Researcher: The target is a helix-turn-helix protein from Actinomycetes: MNLSDLKTSAQVHDEQRHDPEFRSEWDRTAFANDVALRILRYRQEHGLTQAGLAREVGMTQSVIARLESGDQPPSIATLVKLSKGTGMDFNIKVSGGAVEFIAA

The starting binder is a nanobody: QLQLVETGGGLVKPGGSLRLSCVVSGFDVYLAFMAWVRQAPGKELEWVSTISGKSGKPYYEDSVRGRFTISTDNAKNTLYLQMSSLKPEDTAVYYCARPQDYSSTGSFSYDPWGQGTQVTVSS

Structure prediction before any mutation:
Amino acid sequence: MNLSDLKTSAQVHDEQRHDPEFRSEWDRTAFANDVALRILRYRQEHGLTQAGLAREVGMTQSVIARLESGDQPPSIATLVKLSKGTGMDFNIKVSGGAVEFIAA
Amino acid sequence: QLQLVETGGGLVKPGGSLRLSCVVSGFDVYLAFMAWVRQAPGKELEWVSTISGKSGKPYYEDSVRGRFTISTDNAKNTLYLQMSSLKPEDTAVYYCARPQDYSSTGSFSYDPWGQGTQVTVSS
């Protein structure tokens, strides 16, 4: 069962959206963290090592490891390579000095 | 496999305490905001609390503030909810989940989800 089908997310958003500390931390971290999770999920679903995924997308194993750490947001060029090699789609918004994912 | 497994629910009298645990597999809680969401019988899901894995900063819905404490243990990759001063209104299935997306119009989706653990507060 997908939680989004139950129409409760507006309550969660309204409280967290108006908290400036939450907003600042989310804006700073969520994009890099979500890319990390998508890569981990993709590797697990396809039975790939970091080196295996690196070969599929034209990167080094150390670049994949860095992406999976979530420490820094990936560049647009990196997203293009990921999308080309894996078929992932990235819907992003840049506004207010931040980058964030939008629901696809 | 990405998996969230909740435990620690049970039957407790009003004023009592419980600690819920959520063991996370497949990703580090450090990379996530993690949340507790609950559903009382016949009601919609209600957000309870969120914590940033990186900063450890907690956020609470107003009705639980001061009674519930959310925390993580990165070494065990586990999310906790310490519940105190429990009321019959806290009776629900409690889920751990990861907030994934939000929009300027105020929607969050959650993925992945746990299967939930039942908490019953009754005289």

Where do they meet?

Modeller: Binder F33 and F108 lie against target F22 and W26, while binder R98 and D111 form salt bridges with target D34 and R41. Numbering runs sequentially along each chain, without an antibody scheme. Every structure and outcome here comes from computation, not experiment.

Researcher: What does Y102→R/F108→Y do in CDR3?

Modeller: Binder Y102 grazes target R23, and F108 rests on target H13, F22 and W26. Predicted affinity is about unchanged, so the start remains the current lead. The arginine finds no steady partner, while the tyrosine keeps H13 and W26, perhaps enough to stand in for phenylalanine.

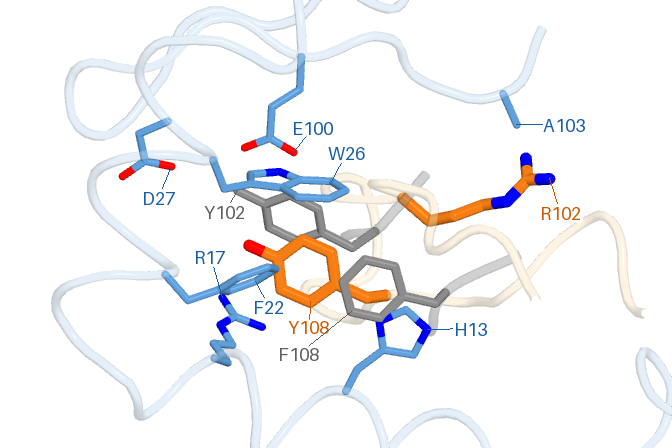
Y102→R/F108→Y near target H13, F22 and W26, with old side chains gray, new ones orange and target residues blue. These views use one predicted model apiece and draw its polar contacts as dashes; a bond that most other predictions lack is treated as absent in the text.

Researcher: And F108→T alone?

Modeller: This removes the ring from target H13, F22 and W26. The modelled interaction holds level, and the mutation is not kept. Threonine hydrogen-bonds to target R17 and binder Y102 engages target Q16, which may offset the lost packing.

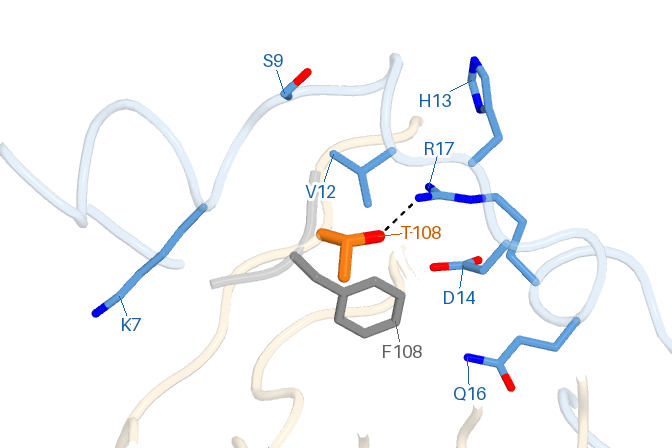
F108→T near target H13, Q16 and R17.

Researcher: What about D101→Y?

Modeller: This CDR3 aspartate only brushes target F101 and A103. Predicted affinity increases greatly, making this design the current lead. The binder repositions, with its new tyrosine against target R17 and W26. A broad ring probably buries arginine and tryptophan surfaces that a short carboxylate cannot.

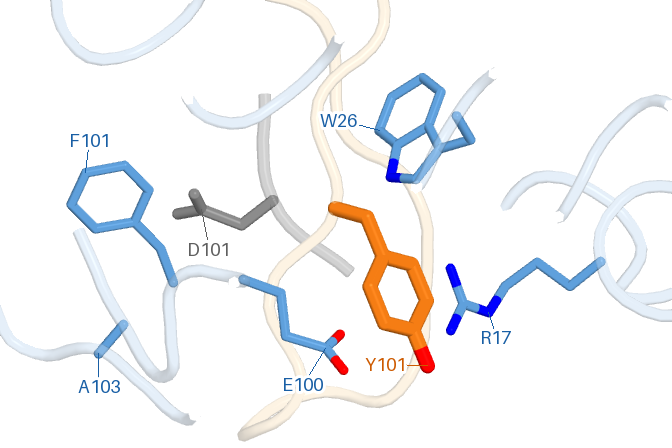
D101→Y with target R17, W26, F101 and A103.

Researcher: How does Q100→M/D111→G fare on top of that?

Modeller: In CDR3, Q100 skims target W26 and D34, and D111 pairs with target R41. The modelled interaction gets much weaker. In a shifted pose, methionine meets target N33, but the salt bridge is gone. That loss or glycine's flexibility could be responsible, though the two mutations cannot be separated.

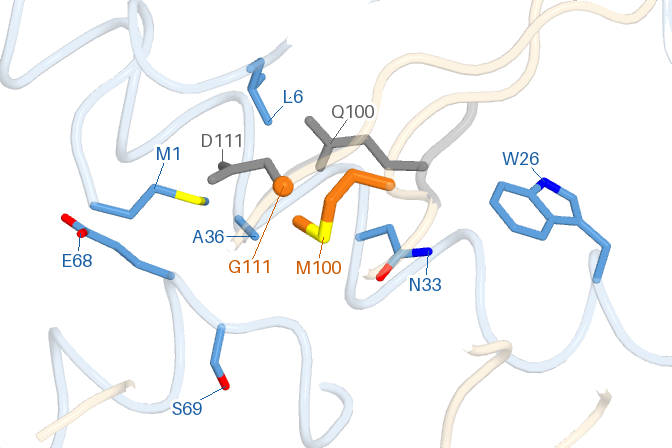
Q100→M/D111→G near target M1, L6 and N33, with the old binder laid onto the new pose.

Researcher: What happens with F108→I?

Modeller: Binder F108 now touches target V12, R17, F22 and W26. The calculation strongly disfavors the mutation. Isoleucine packs only against target H13, and binder Y101 loses target R17 and W26. Since threonine is tolerated before Y101 arrives, position 108 may matter more once it has that tyrosine to support.

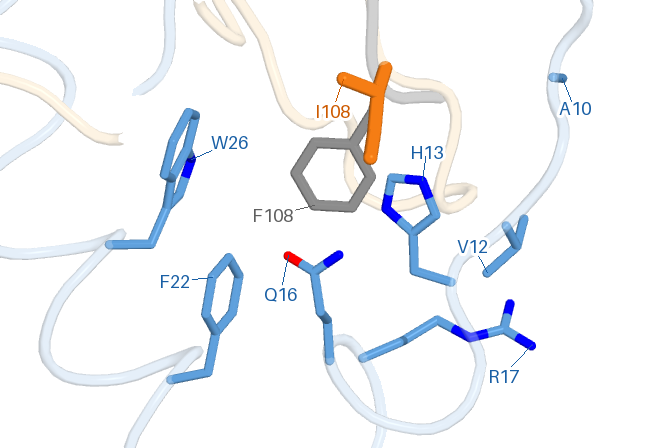
F108→I among target H13, R17, F22 and W26.

Researcher: And D28→P, in CDR1?

Modeller: The aspartate has no stable target contact. Proline is predicted to boost binding, and joins Y101 in the current lead. The pose moves, setting the proline against target L37 and L40 and binder Y30 against target E68 and S69. Its nonpolar ring likely suits those leucines and may also stiffen the loop.

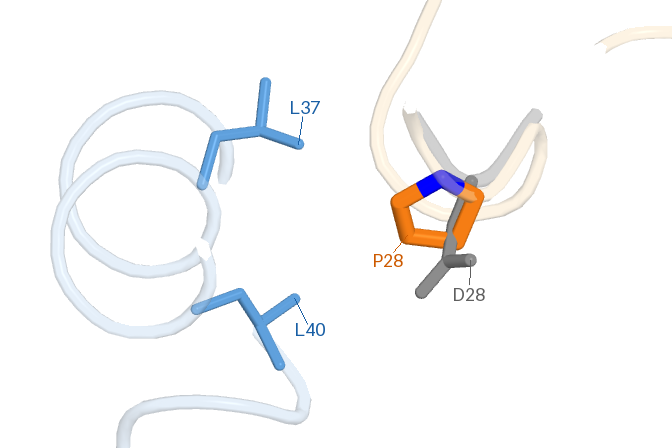
D28→P beside target L37 and L40, with the old binder superimposed on the new pose.

Researcher: What does L31→I do nearby?

Modeller: Binder L31 sits on target N33, A36 and L37. The calculation shows no real preference, so leucine stays. Isoleucine retains A36 and L37 and adds target S69, suggesting that either aliphatic shape fits this patch.

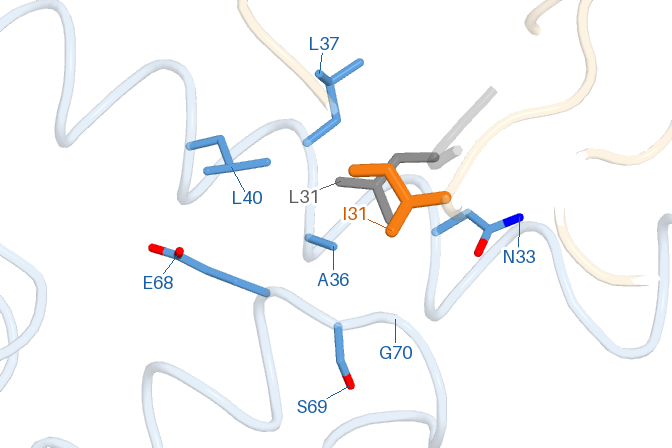
L31→I with target N33, A36, L37 and S69.

Researcher: And L31→Y/S109→L?

Modeller: Binder L31 has those same partners, while S109 in CDR3 hardly reaches target S9. Predicted affinity decreases sharply. The pose changes, the tyrosine lies over target G70 and D71, and the new leucine has no lasting contact. The ring may be too bulky for the original patch, but neither mutation is isolated.

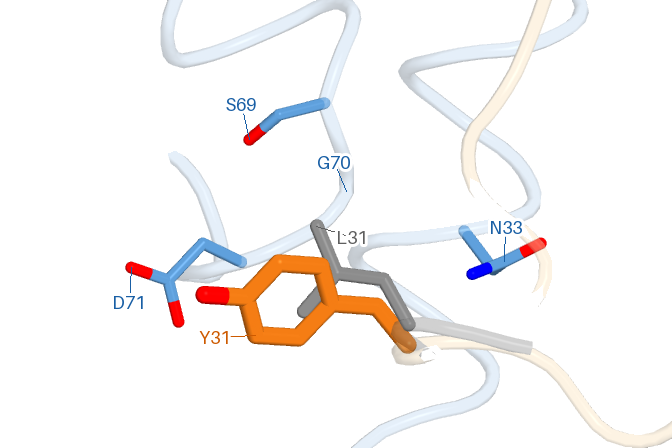
L31→Y near target N33, G70 and D71, with the old binder laid onto the new pose.

Researcher: How about F27→W?

Modeller: This CDR1 phenylalanine now only grazes target L37. Tryptophan is predicted to diminish binding greatly. It does pack against L37, but the binder shifts, and its Y30 loses target E68 and S69. Accommodating the larger ring apparently costs the neighbouring contacts.

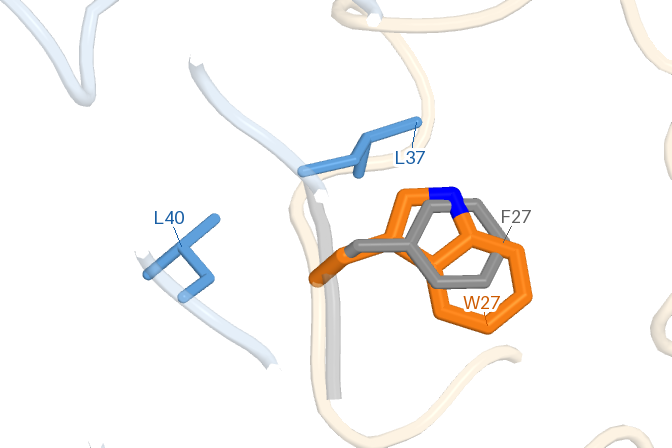
F27→W beside target L37 and L40, with the old binder overlaid on the new pose.

Researcher: What comes of Y30→Q?

Modeller: Binder Y30 hydrogen-bonds to the backbone of target E68 and leans on S69. The modelled interaction gets weaker. Glutamine holds neither contact. Although it can form hydrogen bonds, it probably lacks the reach and flat surface of tyrosine.

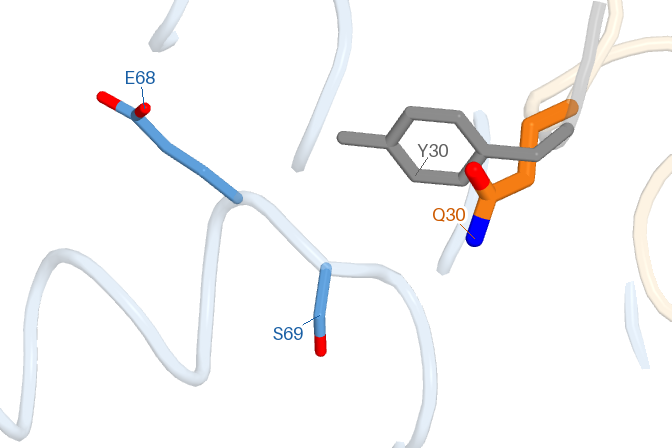
Y30→Q with target E68 and S69.

Researcher: And S103→N, back in CDR3?

Modeller: The serine hydrogen-bonds to target D27 and, through its own backbone, to target E100. Asparagine is disfavored by the calculation. It has no steady partner, and binder Q100 and Y101 each lose some packing. Its amide may have the wrong geometry for D27, letting the loop drift.

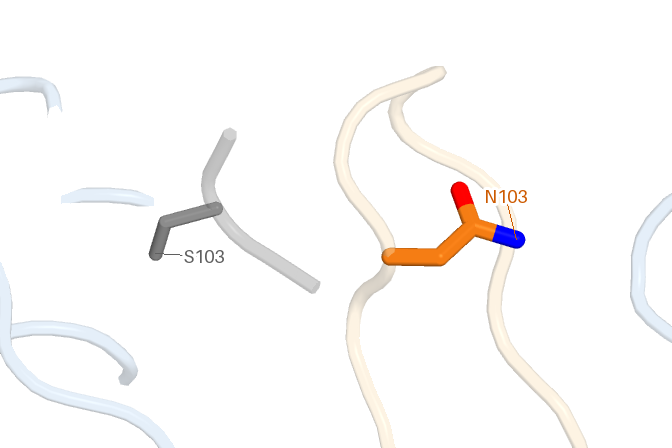
S103→N, with the old binder laid onto the new pose and no target residue near enough to draw.

Researcher: What does F33→N do?

Modeller: Binder F33, in CDR1, covers target F22, E25 and W26. There is a large decrease in predicted affinity. The asparagine keeps only W26, so a small polar group seems a poor substitute on this largely aromatic helix face.

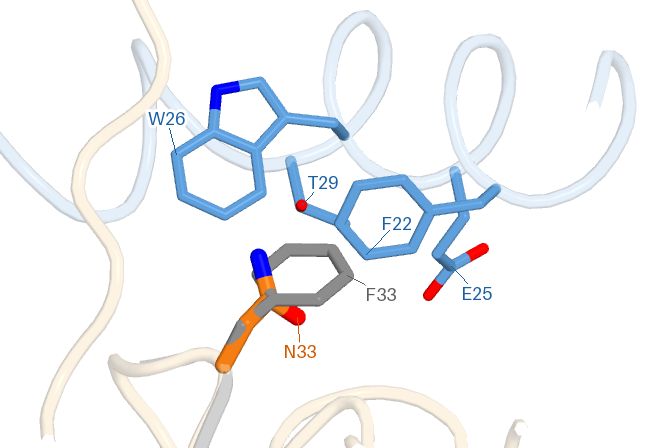
F33→N facing target F22, E25 and W26.

Researcher: And Y59→H in CDR2?

Modeller: The tyrosine lies against target E21 and F22. Histidine is predicted to diminish binding. It touches the same residues, so its own contacts do not explain the result. Losses elsewhere, including binder Y101 against target F22, may contribute.

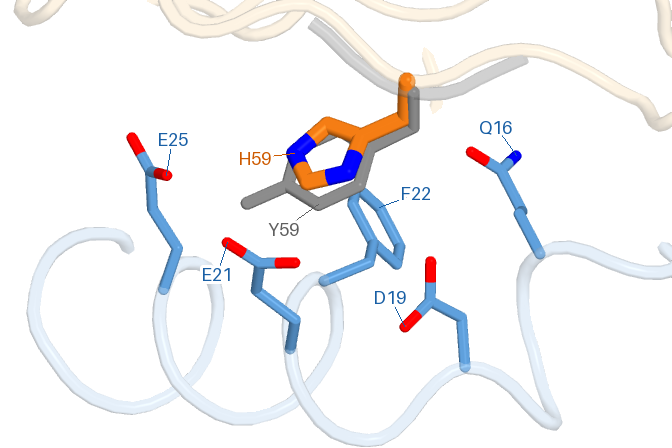
Y59→H near target E21 and F22.

Researcher: How does F33→W/T50→Y compare?

Modeller: Binder F33 spans target F22, E25 and W26, and T50 in CDR2 hydrogen-bonds to target Q16. The modelled interaction weakens. Tryptophan keeps the packing and bonds to target T29, while tyrosine rests on Q16 and F22. However, binder positions 47 and 50 both lose their hydrogen bonds to Q16. Crowding by either larger ring is a possible cause.

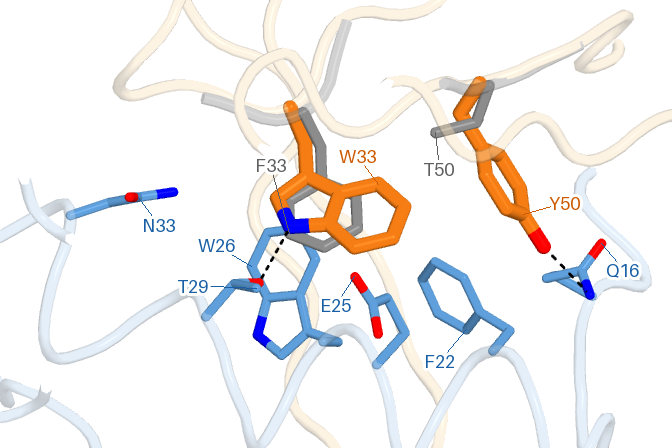
F33→W/T50→Y with target Q16, F22, W26 and T29.

Researcher: What about K54→H/Y110→R?

Modeller: K54 in CDR2 forms a salt bridge with target D71 and bonds to the target's S69 backbone. Y110 in CDR3 touches target V12 and hydrogen-bonds to D14. The pair is heavily disfavored by the calculation. Histidine still bonds to S69 and D71, but arginine has no stable contact, and in the altered pose binder L45 and W47 lose their backbone bonds to target H13. That points toward position 110 without proving it.

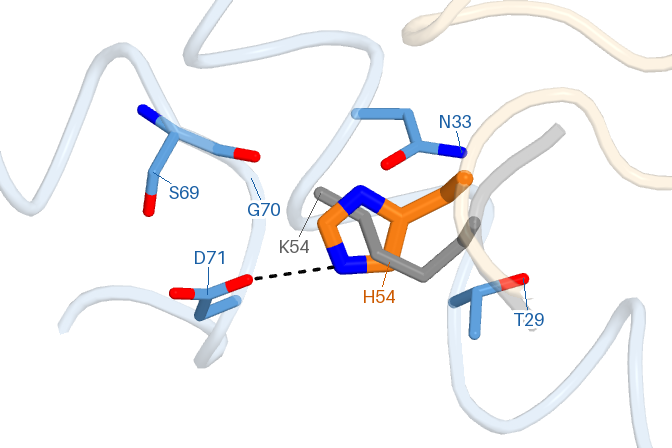
K54→H beside target S69, G70 and D71.

Researcher: And S55→T?

Modeller: This CDR2 serine hydrogen-bonds to target E25. Predicted affinity stays about the same, and serine remains. Threonine makes the same bond, so the shared hydroxyl is presumably what counts.

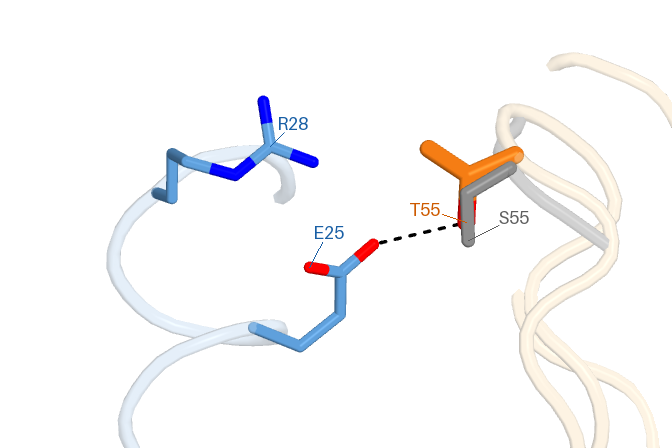
S55→T near target E25 and R28.

Researcher: What happens with S103→H/F108→M?

Modeller: Binder S103 bonds to target D27 and E100. Binder F108 lies among target D14, Q16, R17 and F22, its backbone bonding to target S9. The modelled interaction gets stronger, and both mutations enter the current lead. Histidine keeps a bond to D27, packs against it and target A98, and bonds to the target's S95 backbone. Methionine preserves phenylalanine's packing partners. Histidine's added reach may explain the gain, but neither mutation appears alone.

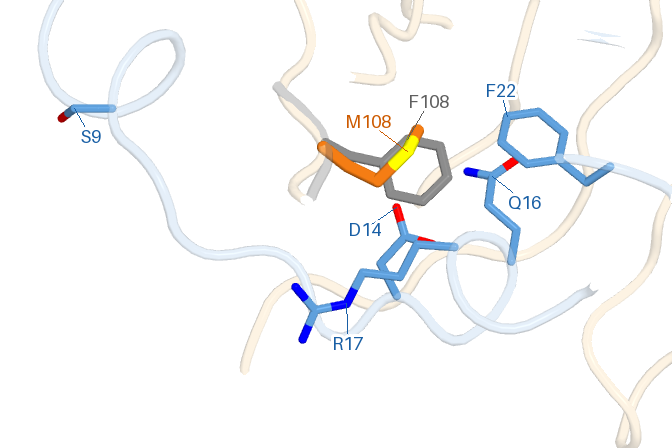
F108→M among target D14, Q16, R17 and F22.

Researcher: How does A32→Q fare?

Modeller: This CDR1 alanine makes glancing contact with target N33. Predicted affinity decreases. Glutamine merely brushes target L37, and binder P28 loses target L40, so the longer side chain may unsettle the loop while adding little.

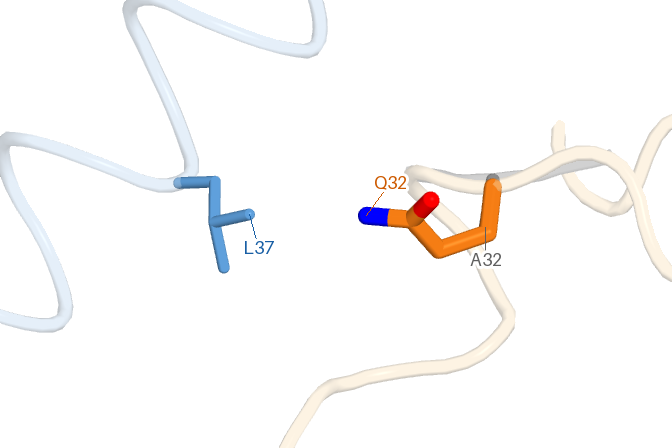
A32→Q near target L37.

Researcher: And M108→W?

Modeller: Binder M108 nestles against target D14, Q16, R17 and F22. The modelled interaction becomes far weaker. Tryptophan reaches target R23 and W26 and bonds through its backbone to target S9, but leaves D14 and Q16. Binder K57 also trades its salt bridge from target E25 to E21. The bulk may strain the fit beside binder Y101, though the contacts alone do not explain so large a drop.

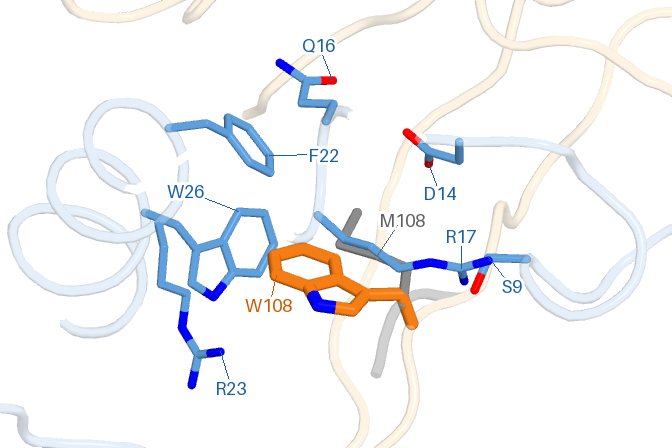
M108→W with target S9, R17, F22, R23 and W26.

Researcher: Which design ranks highest overall?

Modeller: The one carrying D28→P/D101→Y/S103→H/F108→M, with predicted binding far stronger than the start: QLQLVETGGGLVKPGGSLRLSCVVSGFPVYLAFMAWVRQAPGKELEWVSTISGKSGKPYYEDSVRGRFTISTDNAKNTLYLQMSSLKPEDTAVYYCARPQYYHSTGSMSYDPWGQGTQVTVSS

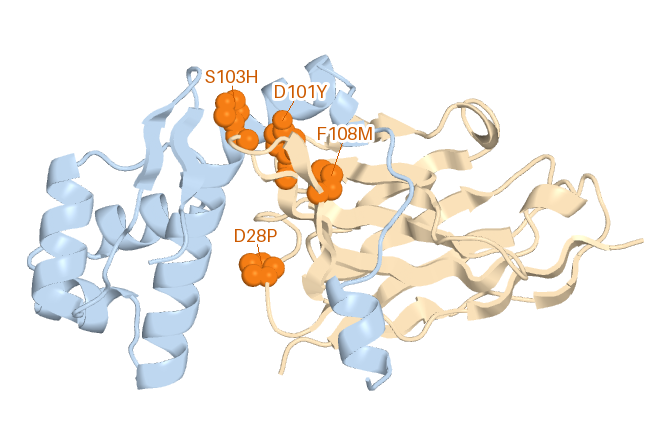
The whole final complex, with the target pale blue, the binder pale orange and side chains that differ from the start as orange spheres.

Researcher: What does this target want from a binder?

Modeller: The predictions favor aromatic cover for the target helix bearing F22 and W26, supplied by binder F33, Y59 and Y101. They also favor compact nonpolar residues against target L37 and its neighbours: proline at binder 28 and leucine or isoleucine at 31. Methionine at 108 is favored together with histidine at 103, which links target D27 to the strand at S95.

Around these, the preferred design keeps binder Y30 on target E68, a hydroxyl at 55 for target E25, T50 on target Q16, K54 on target D71 and Y110 on target V12 and D14. Support for those last three comes only from paired mutations. Framework L45 and W47 add backbone bonds to target H13.

The calculations argue against extra bulk at binder 27 and 32, amides at 30, 33 and 103, histidine at 59, and isoleucine or tryptophan at 108 once Y101 is present. A larger side chain can gain contacts and still lower predicted affinity, so its effect on its neighbours deserves equal attention.